Antibody swaps against a strand-rich face of a DUF952 domain

The site poses a mixed chemical problem. Most of it is β-strand, where greasy and aromatic side chains sit among charged ones of both signs, and a glycine turn offers little except its backbone. A binder has to cover the nonpolar patches without stranding the charges. The target is a DUF952 domain-containing protein from Rhodobacterales, and the binder is an antibody Fv with a heavy chain (HC) and a light chain (LC). Every structure and every ranking here was computed by a structure prediction model, the rankings from its own score for the interface; nothing was measured.

Target sequence: MEIYKILRADEWSALRSQKETSGAPIDVSDGFIHFSTAAQARETAAKHFAGADGLYLAALDSDALGDALKWEVSRGDALFPHLYGPLRLSDILWCQPLPLGADGTHTFPIGFS
Starting binder, the first reference: VH: QVQLQQSDAELVKPGASVKISCKASGYTSDVVLIHWVKQKPEQGLEWIGYIITEYGETKYNEKFKGKATLTADKSSSTAYMQLNSLTSEDSAVYFCKMSPKDYWGQGTTLTVSS VL: DIVMTQSQKFMSTSLGNRVSVTCKASQNVDNYVAWFQQKPGQSPKTLIYSATTRQSGVPDRFTGSGSGTDFTLTINNVQSEDLAEYFCQQNYGPPRTFGGGTKLEIK

A model of the two together, with the target as the first chain:
């Protein structure tokens, strides 16, 4: 299934240059890269990226990441996709800007969810 | 689409053990939780625990540690709950429930009778 | 353990009325509350999750509200098929715990 990473501009730039990343600072601190489902990505943008510009939305195929991708339980009995390993540029299906809309919320791709 | 089919009602003697099954059908290979819930007519609902069927990882309500053992067979998409050292207090309806997709099994009635 | 309290064990109403079922948590559970409907002889059915989000296929006359410790399930335009017991549950942390239930009767 498709899973998503919201990247800051410097994180996306570094990933393109280095071909791989250990993730954002929180990912490095936790020891795995946090991803989201489509529904979780909207919530993540609202809670953790409110008002931020310069964001990118990267899509990945969870099945292609193999056993390094683990679905782990969070509050509300939600399952979140966590990657125990590097995110490689070659793993990204597509990446596009995630613009901040006039109402202060981010505009997701048409048909996203 | 997704269905959780539980094993048939059980009538057992005190001190015995029972193993209740919960078979999932009609879903693709998503990683899910299977929860187990006890319902007594006058005591409401109690959460027993869950299992992540893909990994076999469990979480228990402390009240049910030693009473219940949760297992899964990934190849058959079946979760199991074993209840040990049965007493009349274990007489209840037991439900399995899937998360995050919210499907309930039909329930399994356990009667512990001397 | 987080205690979920439904102080009204029984409620009675008439068709078309609005009723509210309340649930109090013994500590802050943010929005990690679900509401279930159980008709006699049936499995529970999820109505609301995350305090306010309606489960797919649930009529919009069912609404959830609240956060923190105080939660409400509101049933607008009560129908005869709403004869059931209603439970809240917190899934903020283990063990997950349920309210004692509220039985809705329809005159």
């Amino acid at each position: 299934m498709e899973i998503y990473k919201i990247l800051r501009a410097d994180e996306w730039s570094a990933l393109r240059s280095q071909k791989e990343t250990s993730g954002a600072p929180i990912d490095v601190s936790d020891g795995f890269i946090h991803f989201s489902t489509a529904a979780q990505a909207r919530e993540t943008a609202a809670k953790h990226f409110a008002g931020a510009d310069g964001l990118y939305l990267a899509a990945l195929d969870s099945d292609a990441l193999g056993d390094a991708l683990k679905w782990e339980v969070s509050r509300g009995d939600a399952l979140f996709p966590h990657l125990y390993g590097p995110l490689r540029l070659s793993d990204i299906l597509w990446c596009q800007p995630l613009p901040l809309g006039a109402d202060g919320t981010h505009t997701f791709p048409i048909g996203f969810s | 689409q997704v269905q959780l089919q539980q094993s048939d009602a059980e009538l057992v003697k005190p001190g015995a053990s029972v193993k209740i099954s919960c078979k999932a059908s009609g879903y693709t290979s998503d990683v899910v939780l299977i929860h187990w819930v006890k319902q007594k007519p006058e005591q409401g609902l109690e959460w027993i625990g869950y299992i992540i069927t893909e990994y076999g990882e469990t979480k228990y309500n402390e009240k049910f540690k030693g009473k219940a053992t949760l297992t899964a067979d990934k190849s058959s998409s079946t979760a199991y709950m074993q209840l040990n050292s049965l007493t009349s207090e274990d007489s209840a309806v037991y439900f399995c429930k899937m998360s995050p997709k919210d499907y309930w099994g039909q329930g399994t009635t356990l009667t512990v009778s001397s | 353990d987080i205690v979920m309290t439904q102080s009204q064990k029984f409620m009675s109403t008439s068709l078309g009325n609005r009723v509210s079922v309340t649930c109090k948590a013994s500590q802050n559970v943010d929005n990690y509350v679900a509401w279930f409907q159980q008709k006699p002889g049936q499995s529970p059915k999820t109505l609301i999750y995350s305090a306010t989000t309606r489960q797919s296929g649930v009529p919009d006359r069912f609404t959830g509200s609240g956060s923190g410790t105080d939660f409400t399930l509101t049933i607008n335009n009560v129908q005869s098929e709403d004869l059931a017991e209603y439970f809240c549950q917190q899934n903020y942390g283990p063990p997950r715990t349920f309210g004692g239930g509220t039985k809705l009767e329809i005159k």

Numbering runs sequentially along each chain. In the starting model, HC V31, L33, Y50, I52 and Y55 lay over target W71, V73 and L79, with Y55 also reaching K70. LC Y32, N91 and Y92 covered target R75 and G76, and LC R96 formed a salt bridge with target D77.

The first candidate carried HC H35→K / LC G93→W / LC R96→K. H35, in CDR-H1, had packed against target D77, and R96, in CDR-L3, had its salt bridge to the same residue; G93 had no steady contact. The candidate was predicted to bind far worse, and the reference stayed. The model gave no reliable placement, so the new contacts cannot be read. Replacing glycine with bulky tryptophan may have crowded the loop.

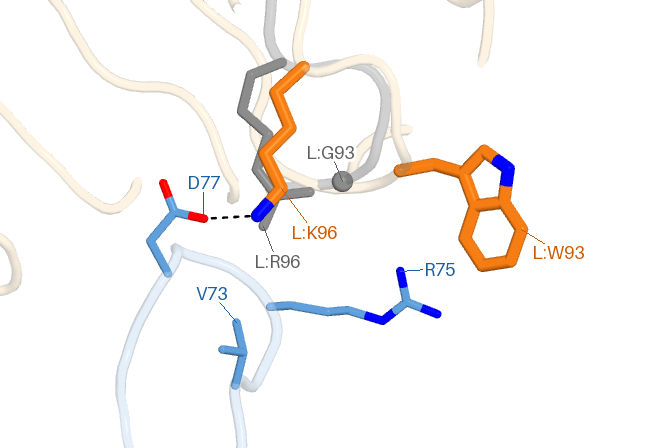
Close-up of LC R96→K and LC G93→W, with the old side chains gray, the new ones orange and target V73, R75 and D77 blue. Here and below, any dashes link polar atoms that lie close in one sampled model; the discussion ignores those that don't recur across predictions.

Next came HC Y55→H / HC E57→M, both in CDR-H2. Y55 had packed on target K70 and W71, and its side chain hydrogen-bonded to the backbone of W71; E57 had only grazed K70. The modelled interaction got weaker, and the reference was kept. H55 held on to W71, hydrogen bond included, but lost K70, while M57 touched nothing steadily. Histidine's smaller side chain probably covered less of the strand.

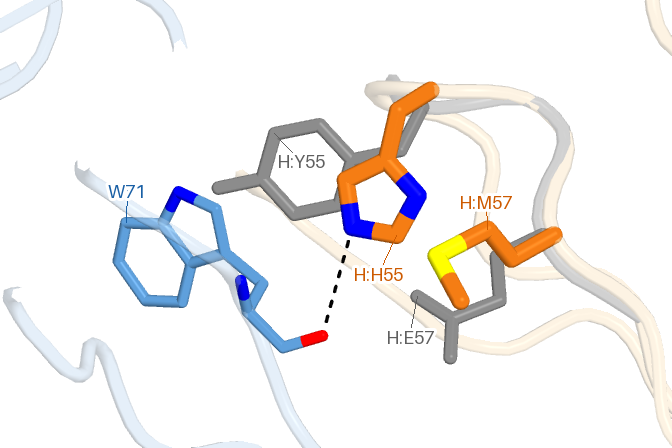
Close-up of HC Y55→H and HC E57→M, the old binder laid onto the new pose, with target W71 drawn.

The following candidate combined HC L33→T / HC Y55→N / LC Y32→I. L33, in CDR-H1, had packed on target V73, D77 and L79; Y55 had its K70 and W71 contacts; Y32, in CDR-L1, had covered R75 and G76. It ranked lower, and the reference held. The binder had moved to a different pose: T33 hydrogen-bonded with target L93, N55 came only near target S90, and I32 packed on target M1. Losing the nonpolar bulk of L33 may have loosened the original arrangement, though three swaps changed together.

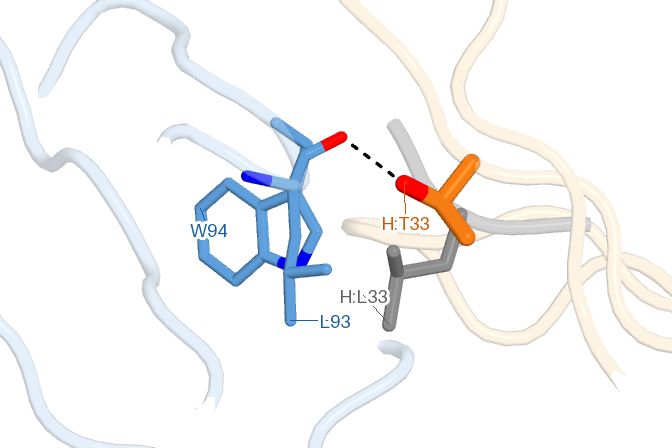
Close-up of HC L33→T, the old binder laid onto the new pose, with target L93 and W94 drawn.

The same three positions were then changed to HC L33→Y / HC Y55→K / LC Y32→D. The old residues had the contacts just described in the reference: L33 on V73, D77 and L79, Y55 on K70 and W71, Y32 on R75 and G76. Affinity was expected to be greatly reduced, so the reference stood. No dependable pose emerged. One plausible problem was K55, which would place a positive charge where Y55 had met target K70.

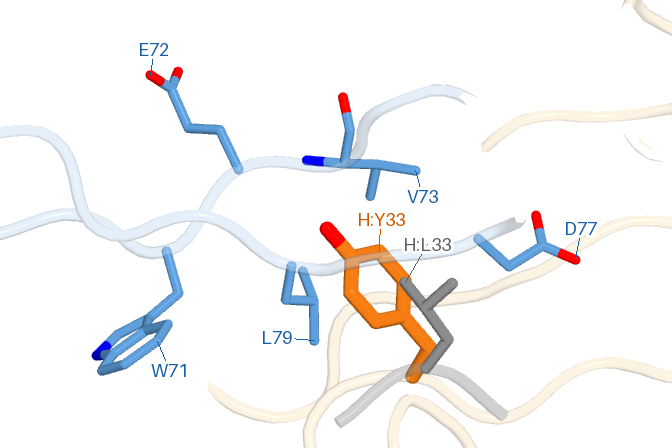
Close-up of HC L33→Y, the variant laid onto the earlier design's pose, with target W71, E72, V73, D77 and L79 drawn.

HC V32→P / HC Y50→M / LC N91→Y followed. V32 had only skimmed target L79, Y50 had packed on V73, and N91, in CDR-L3, had packed on G76 while pairing with it backbone to backbone. The candidate was predicted to bind far worse and was dropped. Its binding mode was unresolved. Tyrosine is much larger than asparagine and may have been too big beside G76, but the proline and methionine cannot be cleared.

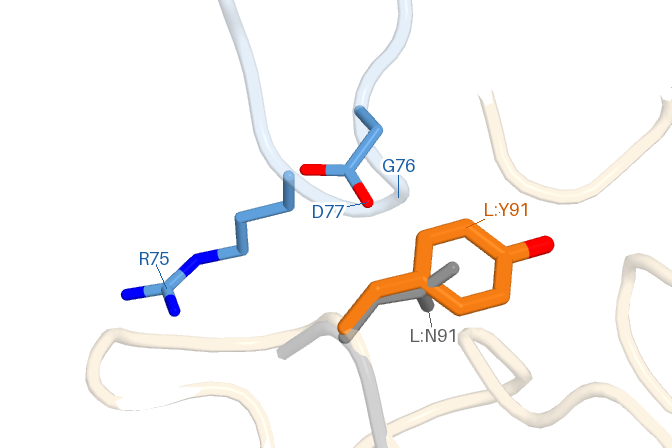
Close-up of LC N91→Y, the variant laid onto the earlier design's pose, with target R75, G76 and D77 drawn.

Another candidate brought HC Y50→F / HC Y55→L / LC N91→T. Again the starting residues supplied the V73 contact, the K70 and W71 contacts with their hydrogen bond, and the G76 backbone pairing, respectively. The modelled interaction became far weaker, leaving the reference in place. The model could not settle the complex. Leucine's side chain cannot form the hydrogen bond that Y55 had made to the W71 backbone, which may have contributed.

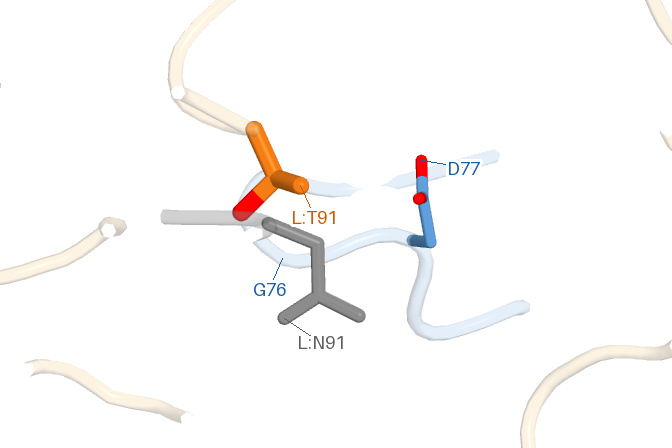
Close-up of LC N91→T, with target G76 and D77 drawn.

HC P100→Y / LC Y32→F / LC N91→D was tried next. P100, in CDR-H3, had sat at the edge of target D77 and L79; Y32 had packed on R75 and G76, and N91 on G76. This ranked far lower, with no change of reference. Contacts were again too uncertain to describe. D91 would bring a negative charge near target D77, a likely source of repulsion.

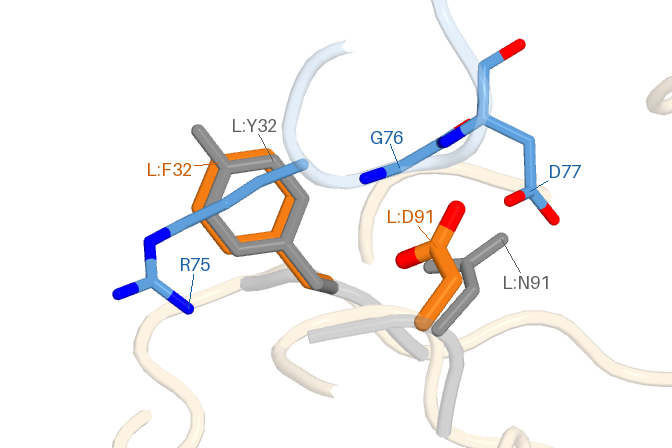
Close-up of LC Y32→F and LC N91→D, the variant laid onto the earlier design's pose, with target R75, G76 and D77 drawn.

The next pair was HC Y55→Q / LC N91→T. Y55 had packed on target K70 and W71 and hydrogen-bonded to the W71 backbone; N91 had packed on G76 and paired with its backbone. The candidate was predicted to bind better and became the reference. Q55 kept all of the tyrosine's contacts, and T91 kept its own while adding D77. HC I52 also reached L79, though HC E54 now sat near the like-charged target D63. Glutamine is polar yet long enough to pack, which may suit this spot, but the two swaps were not separated.

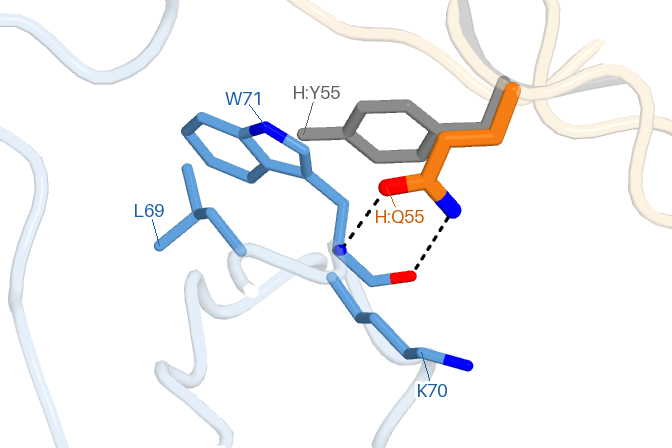
Close-up of HC Y55→Q, the old binder laid onto the new pose, with target L69, K70 and W71 drawn.

On that new reference, HC L33→R / LC T91→V / LC R96→K was tested. L33 still packed on V73, D77 and L79, T91 on G76 and D77, and R96 still had its salt bridge to D77. Affinity was expected to fall sharply, and the reference was retained. No trustworthy pose came out. Arginine would put a charge beside nonpolar V73 and L79, a probable cost even with D77 nearby.

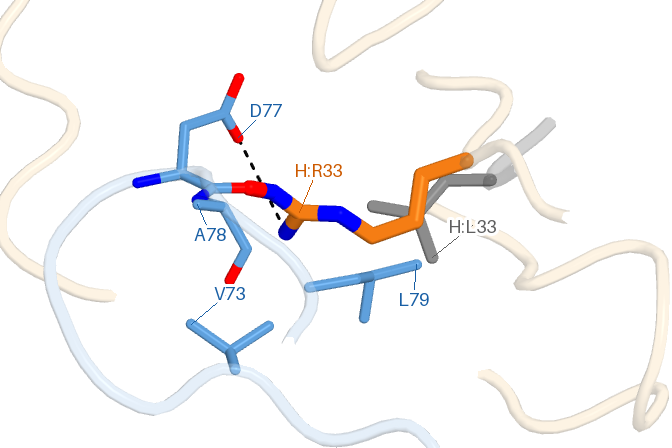
Close-up of HC L33→R, with target V73, D77, A78 and L79 drawn.

HC V32→Y / HC E54→K / LC P94→F came next. V32 had merely approached target L79, E54 had faced D63 with the same negative charge, and P94 had no steady contact. The modelled interaction got stronger, and this candidate became the reference. K54 formed a salt bridge with D63, Y32 still only approached L79, and F94 lightly touched V73. Elsewhere, HC V31 reached L79 and the LC T91 side chain hydrogen-bonded to the G76 backbone, while T91 lost its D77 packing and HC D30 came near D63. Turning a repulsion into an attraction at D63 is the likeliest help, though not an isolated one.

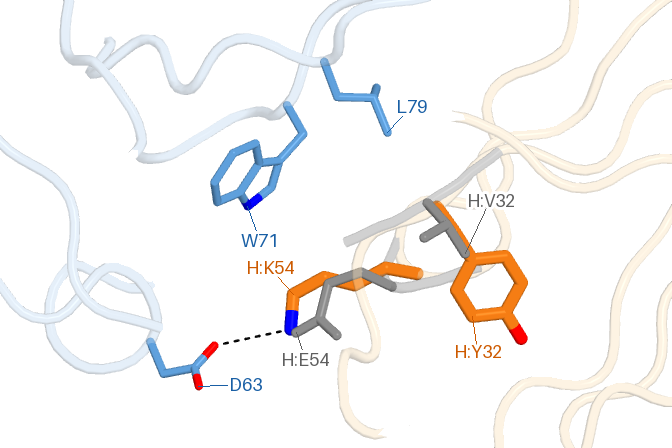
Close-up of HC E54→K and HC V32→Y, with target D63, W71 and L79 drawn.

Then came HC Q55→G / LC T91→N / LC F94→P. Q55 had held K70 and W71, T91 had paired with and packed on G76, and F94 had lightly touched V73. The candidate was predicted to bind worse, so the reference remained. G55 and P94 had no steady contacts. N91 kept its backbone pairing and packed on G76 and D77, but the side-chain hydrogen bond was gone, as were those from HC H35 to D77 and LC R96 to the S74 backbone. Glycine has no side chain to replace what Q55 supplied, a likely part of the loss.

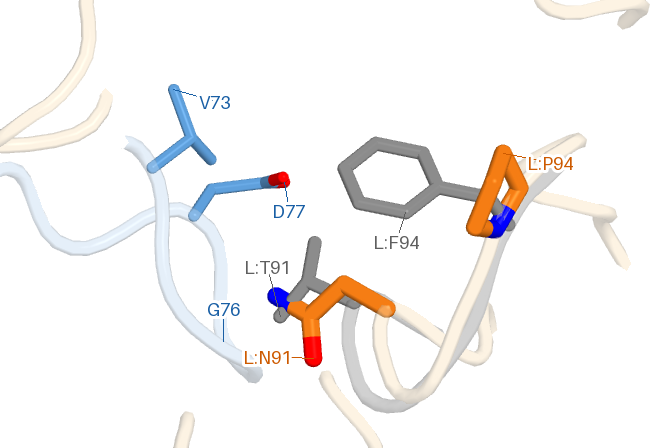
Close-up of LC T91→N and LC F94→P, with target V73, G76 and D77 drawn.

The next candidate was HC V31→Q / HC Y50→V / LC Y32→Q. V31 had packed on target M1, W71 and L79, Y50 on V73, and LC Y32 on R75 and G76. It ranked far lower and was not carried forward. Q31 kept only L79, V50 scarcely met V73, and LC Q32 exchanged its packing for a hydrogen bond to the G76 backbone. HC S99 gained a hydrogen bond to D77 and HC K59 packed on V73, evidently without compensating. The shared thread was probably lost nonpolar and aromatic cover.

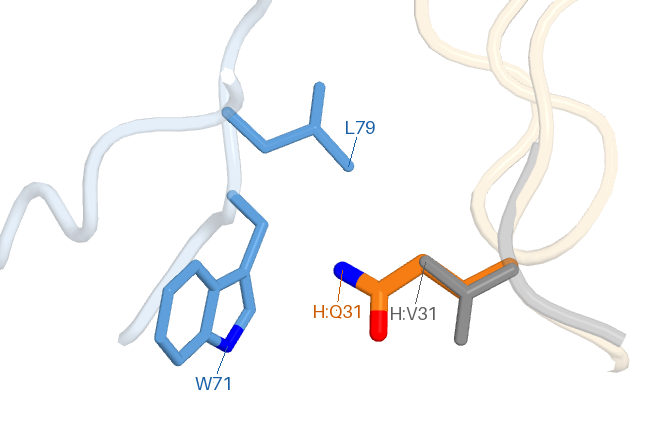
Close-up of HC V31→Q, the old binder laid onto the new pose, with target W71 and L79 drawn.

HC L33→W / HC K54→Y / LC Y32→R followed. L33 had packed on V73, D77 and L79, K54 had its salt bridge to D63, and LC Y32 had covered R75 and G76. The candidate was predicted to bind far worse; the reference was unchanged. Its pose was not credible enough to interpret. Tyrosine lacks the positive charge that K54 had offered D63, one plausible loss among three.

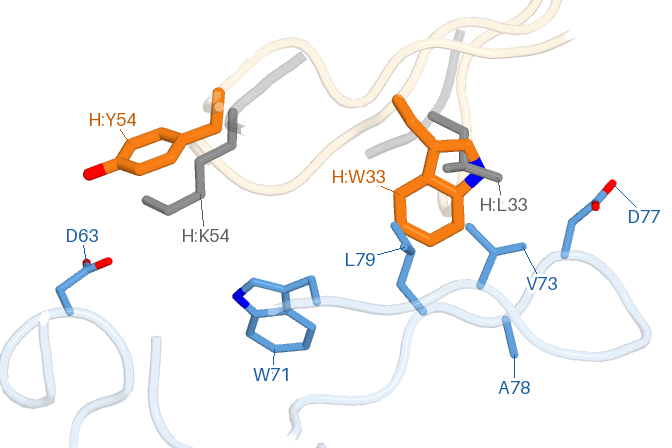
Close-up of HC L33→W and HC K54→Y, the variant laid onto the earlier design's pose, with target D63, W71, V73, D77, A78 and L79 drawn.

Next was HC I34→M / HC I52→L / LC G93→D. I52 had packed on target V73 and L79; I34 and G93 had no steady contacts. The candidate ranked higher and became the reference. L52 gave up V73 for W71 and kept L79, while M34 and D93 still touched nothing steadily. HC S99 now packed on and hydrogen-bonded to D77, and the LC Y92 side chain hydrogen-bonded to R75. Leucine's nonpolar contact with W71 may have helped, but the gain belongs to the three swaps together.

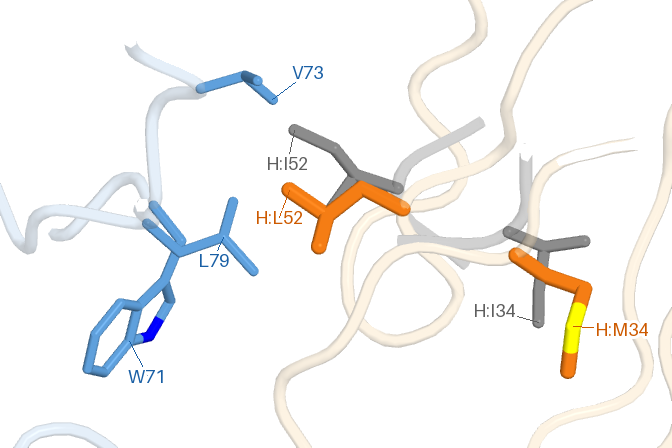
Close-up of HC I52→L and HC I34→M, with target W71, V73 and L79 drawn.

HC V31→I / HC L52→Y / LC Y32→F was set against that reference. V31 had packed on M1, W71 and L79, L52 on W71 and L79, and LC Y32 on R75 and G76. Affinity was expected to drop heavily, and the reference stayed. Y52 and F32 kept their predecessors' packing; I31 lost only M1. HC L33 no longer packed on D77, and H35 packed there instead of hydrogen-bonding. These modest shifts do not clearly explain so large a fall.

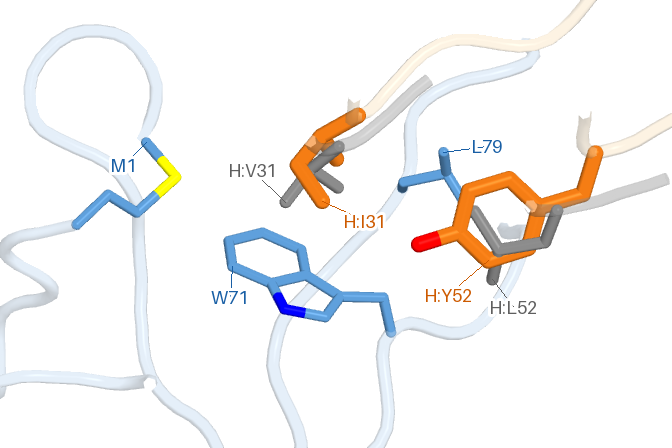
Close-up of HC V31→I and HC L52→Y, with target M1, W71 and L79 drawn.

The best design overall was therefore the one carrying HC V32→Y / I34→M / I52→L / E54→K / Y55→Q and LC N91→T / G93→D / P94→F. It was predicted to bind far better than the starting binder.

Final binder: VH: QVQLQQSDAELVKPGASVKISCKASGYTSDVYLMHWVKQKPEQGLEWIGYILTKQGETKYNEKFKGKATLTADKSSSTAYMQLNSLTSEDSAVYFCKMSPKDYWGQGTTLTVSS VL: DIVMTQSQKFMSTSLGNRVSVTCKASQNVDNYVAWFQQKPGQSPKTLIYSATTRQSGVPDRFTGSGSGTDFTLTINNVQSEDLAEYFCQQTYDFPRTFGGGTKLEIK

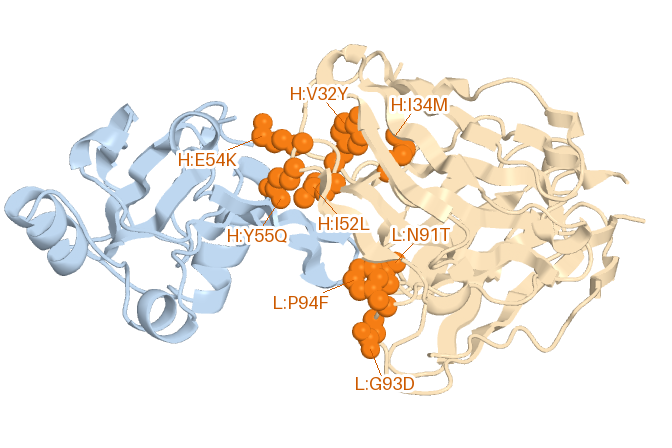
The whole final complex, target pale blue and binder pale orange, with the side chains that differ from the start as orange spheres.

Every candidate combined swaps, so these lessons are what the predictions favor, not proof about single residues. Over target W71, V73 and L79, they favor nonpolar HC side chains: V31, L33 and L52, with aromatic Y50 on V73. Threonine, tyrosine, arginine and tryptophan at 33 all appeared in weaker candidates, as did tyrosine at 52 despite similar packing. HC 55 wants a side chain that packs on K70 and W71 and hydrogen-bonds to the W71 backbone. Glutamine did best there; histidine, asparagine, lysine, leucine and glycine all came in losing groups. HC 54 wants a positive charge for D63.

On the light chain, Y32 is worth keeping over R75 and G76, since every group that replaced it lost ground, even with phenylalanine. Position 91 favors small, polar threonine beside G76, although its first appearance was in a failed group; tyrosine, aspartate and valine fared badly in company. R96 is best left to pair with D77, because lysine, though also positive, appeared only in much weaker candidates. Above all, avoid placing like charges together, burying charge among the nonpolar strand residues, or trimming the side chains that cover them.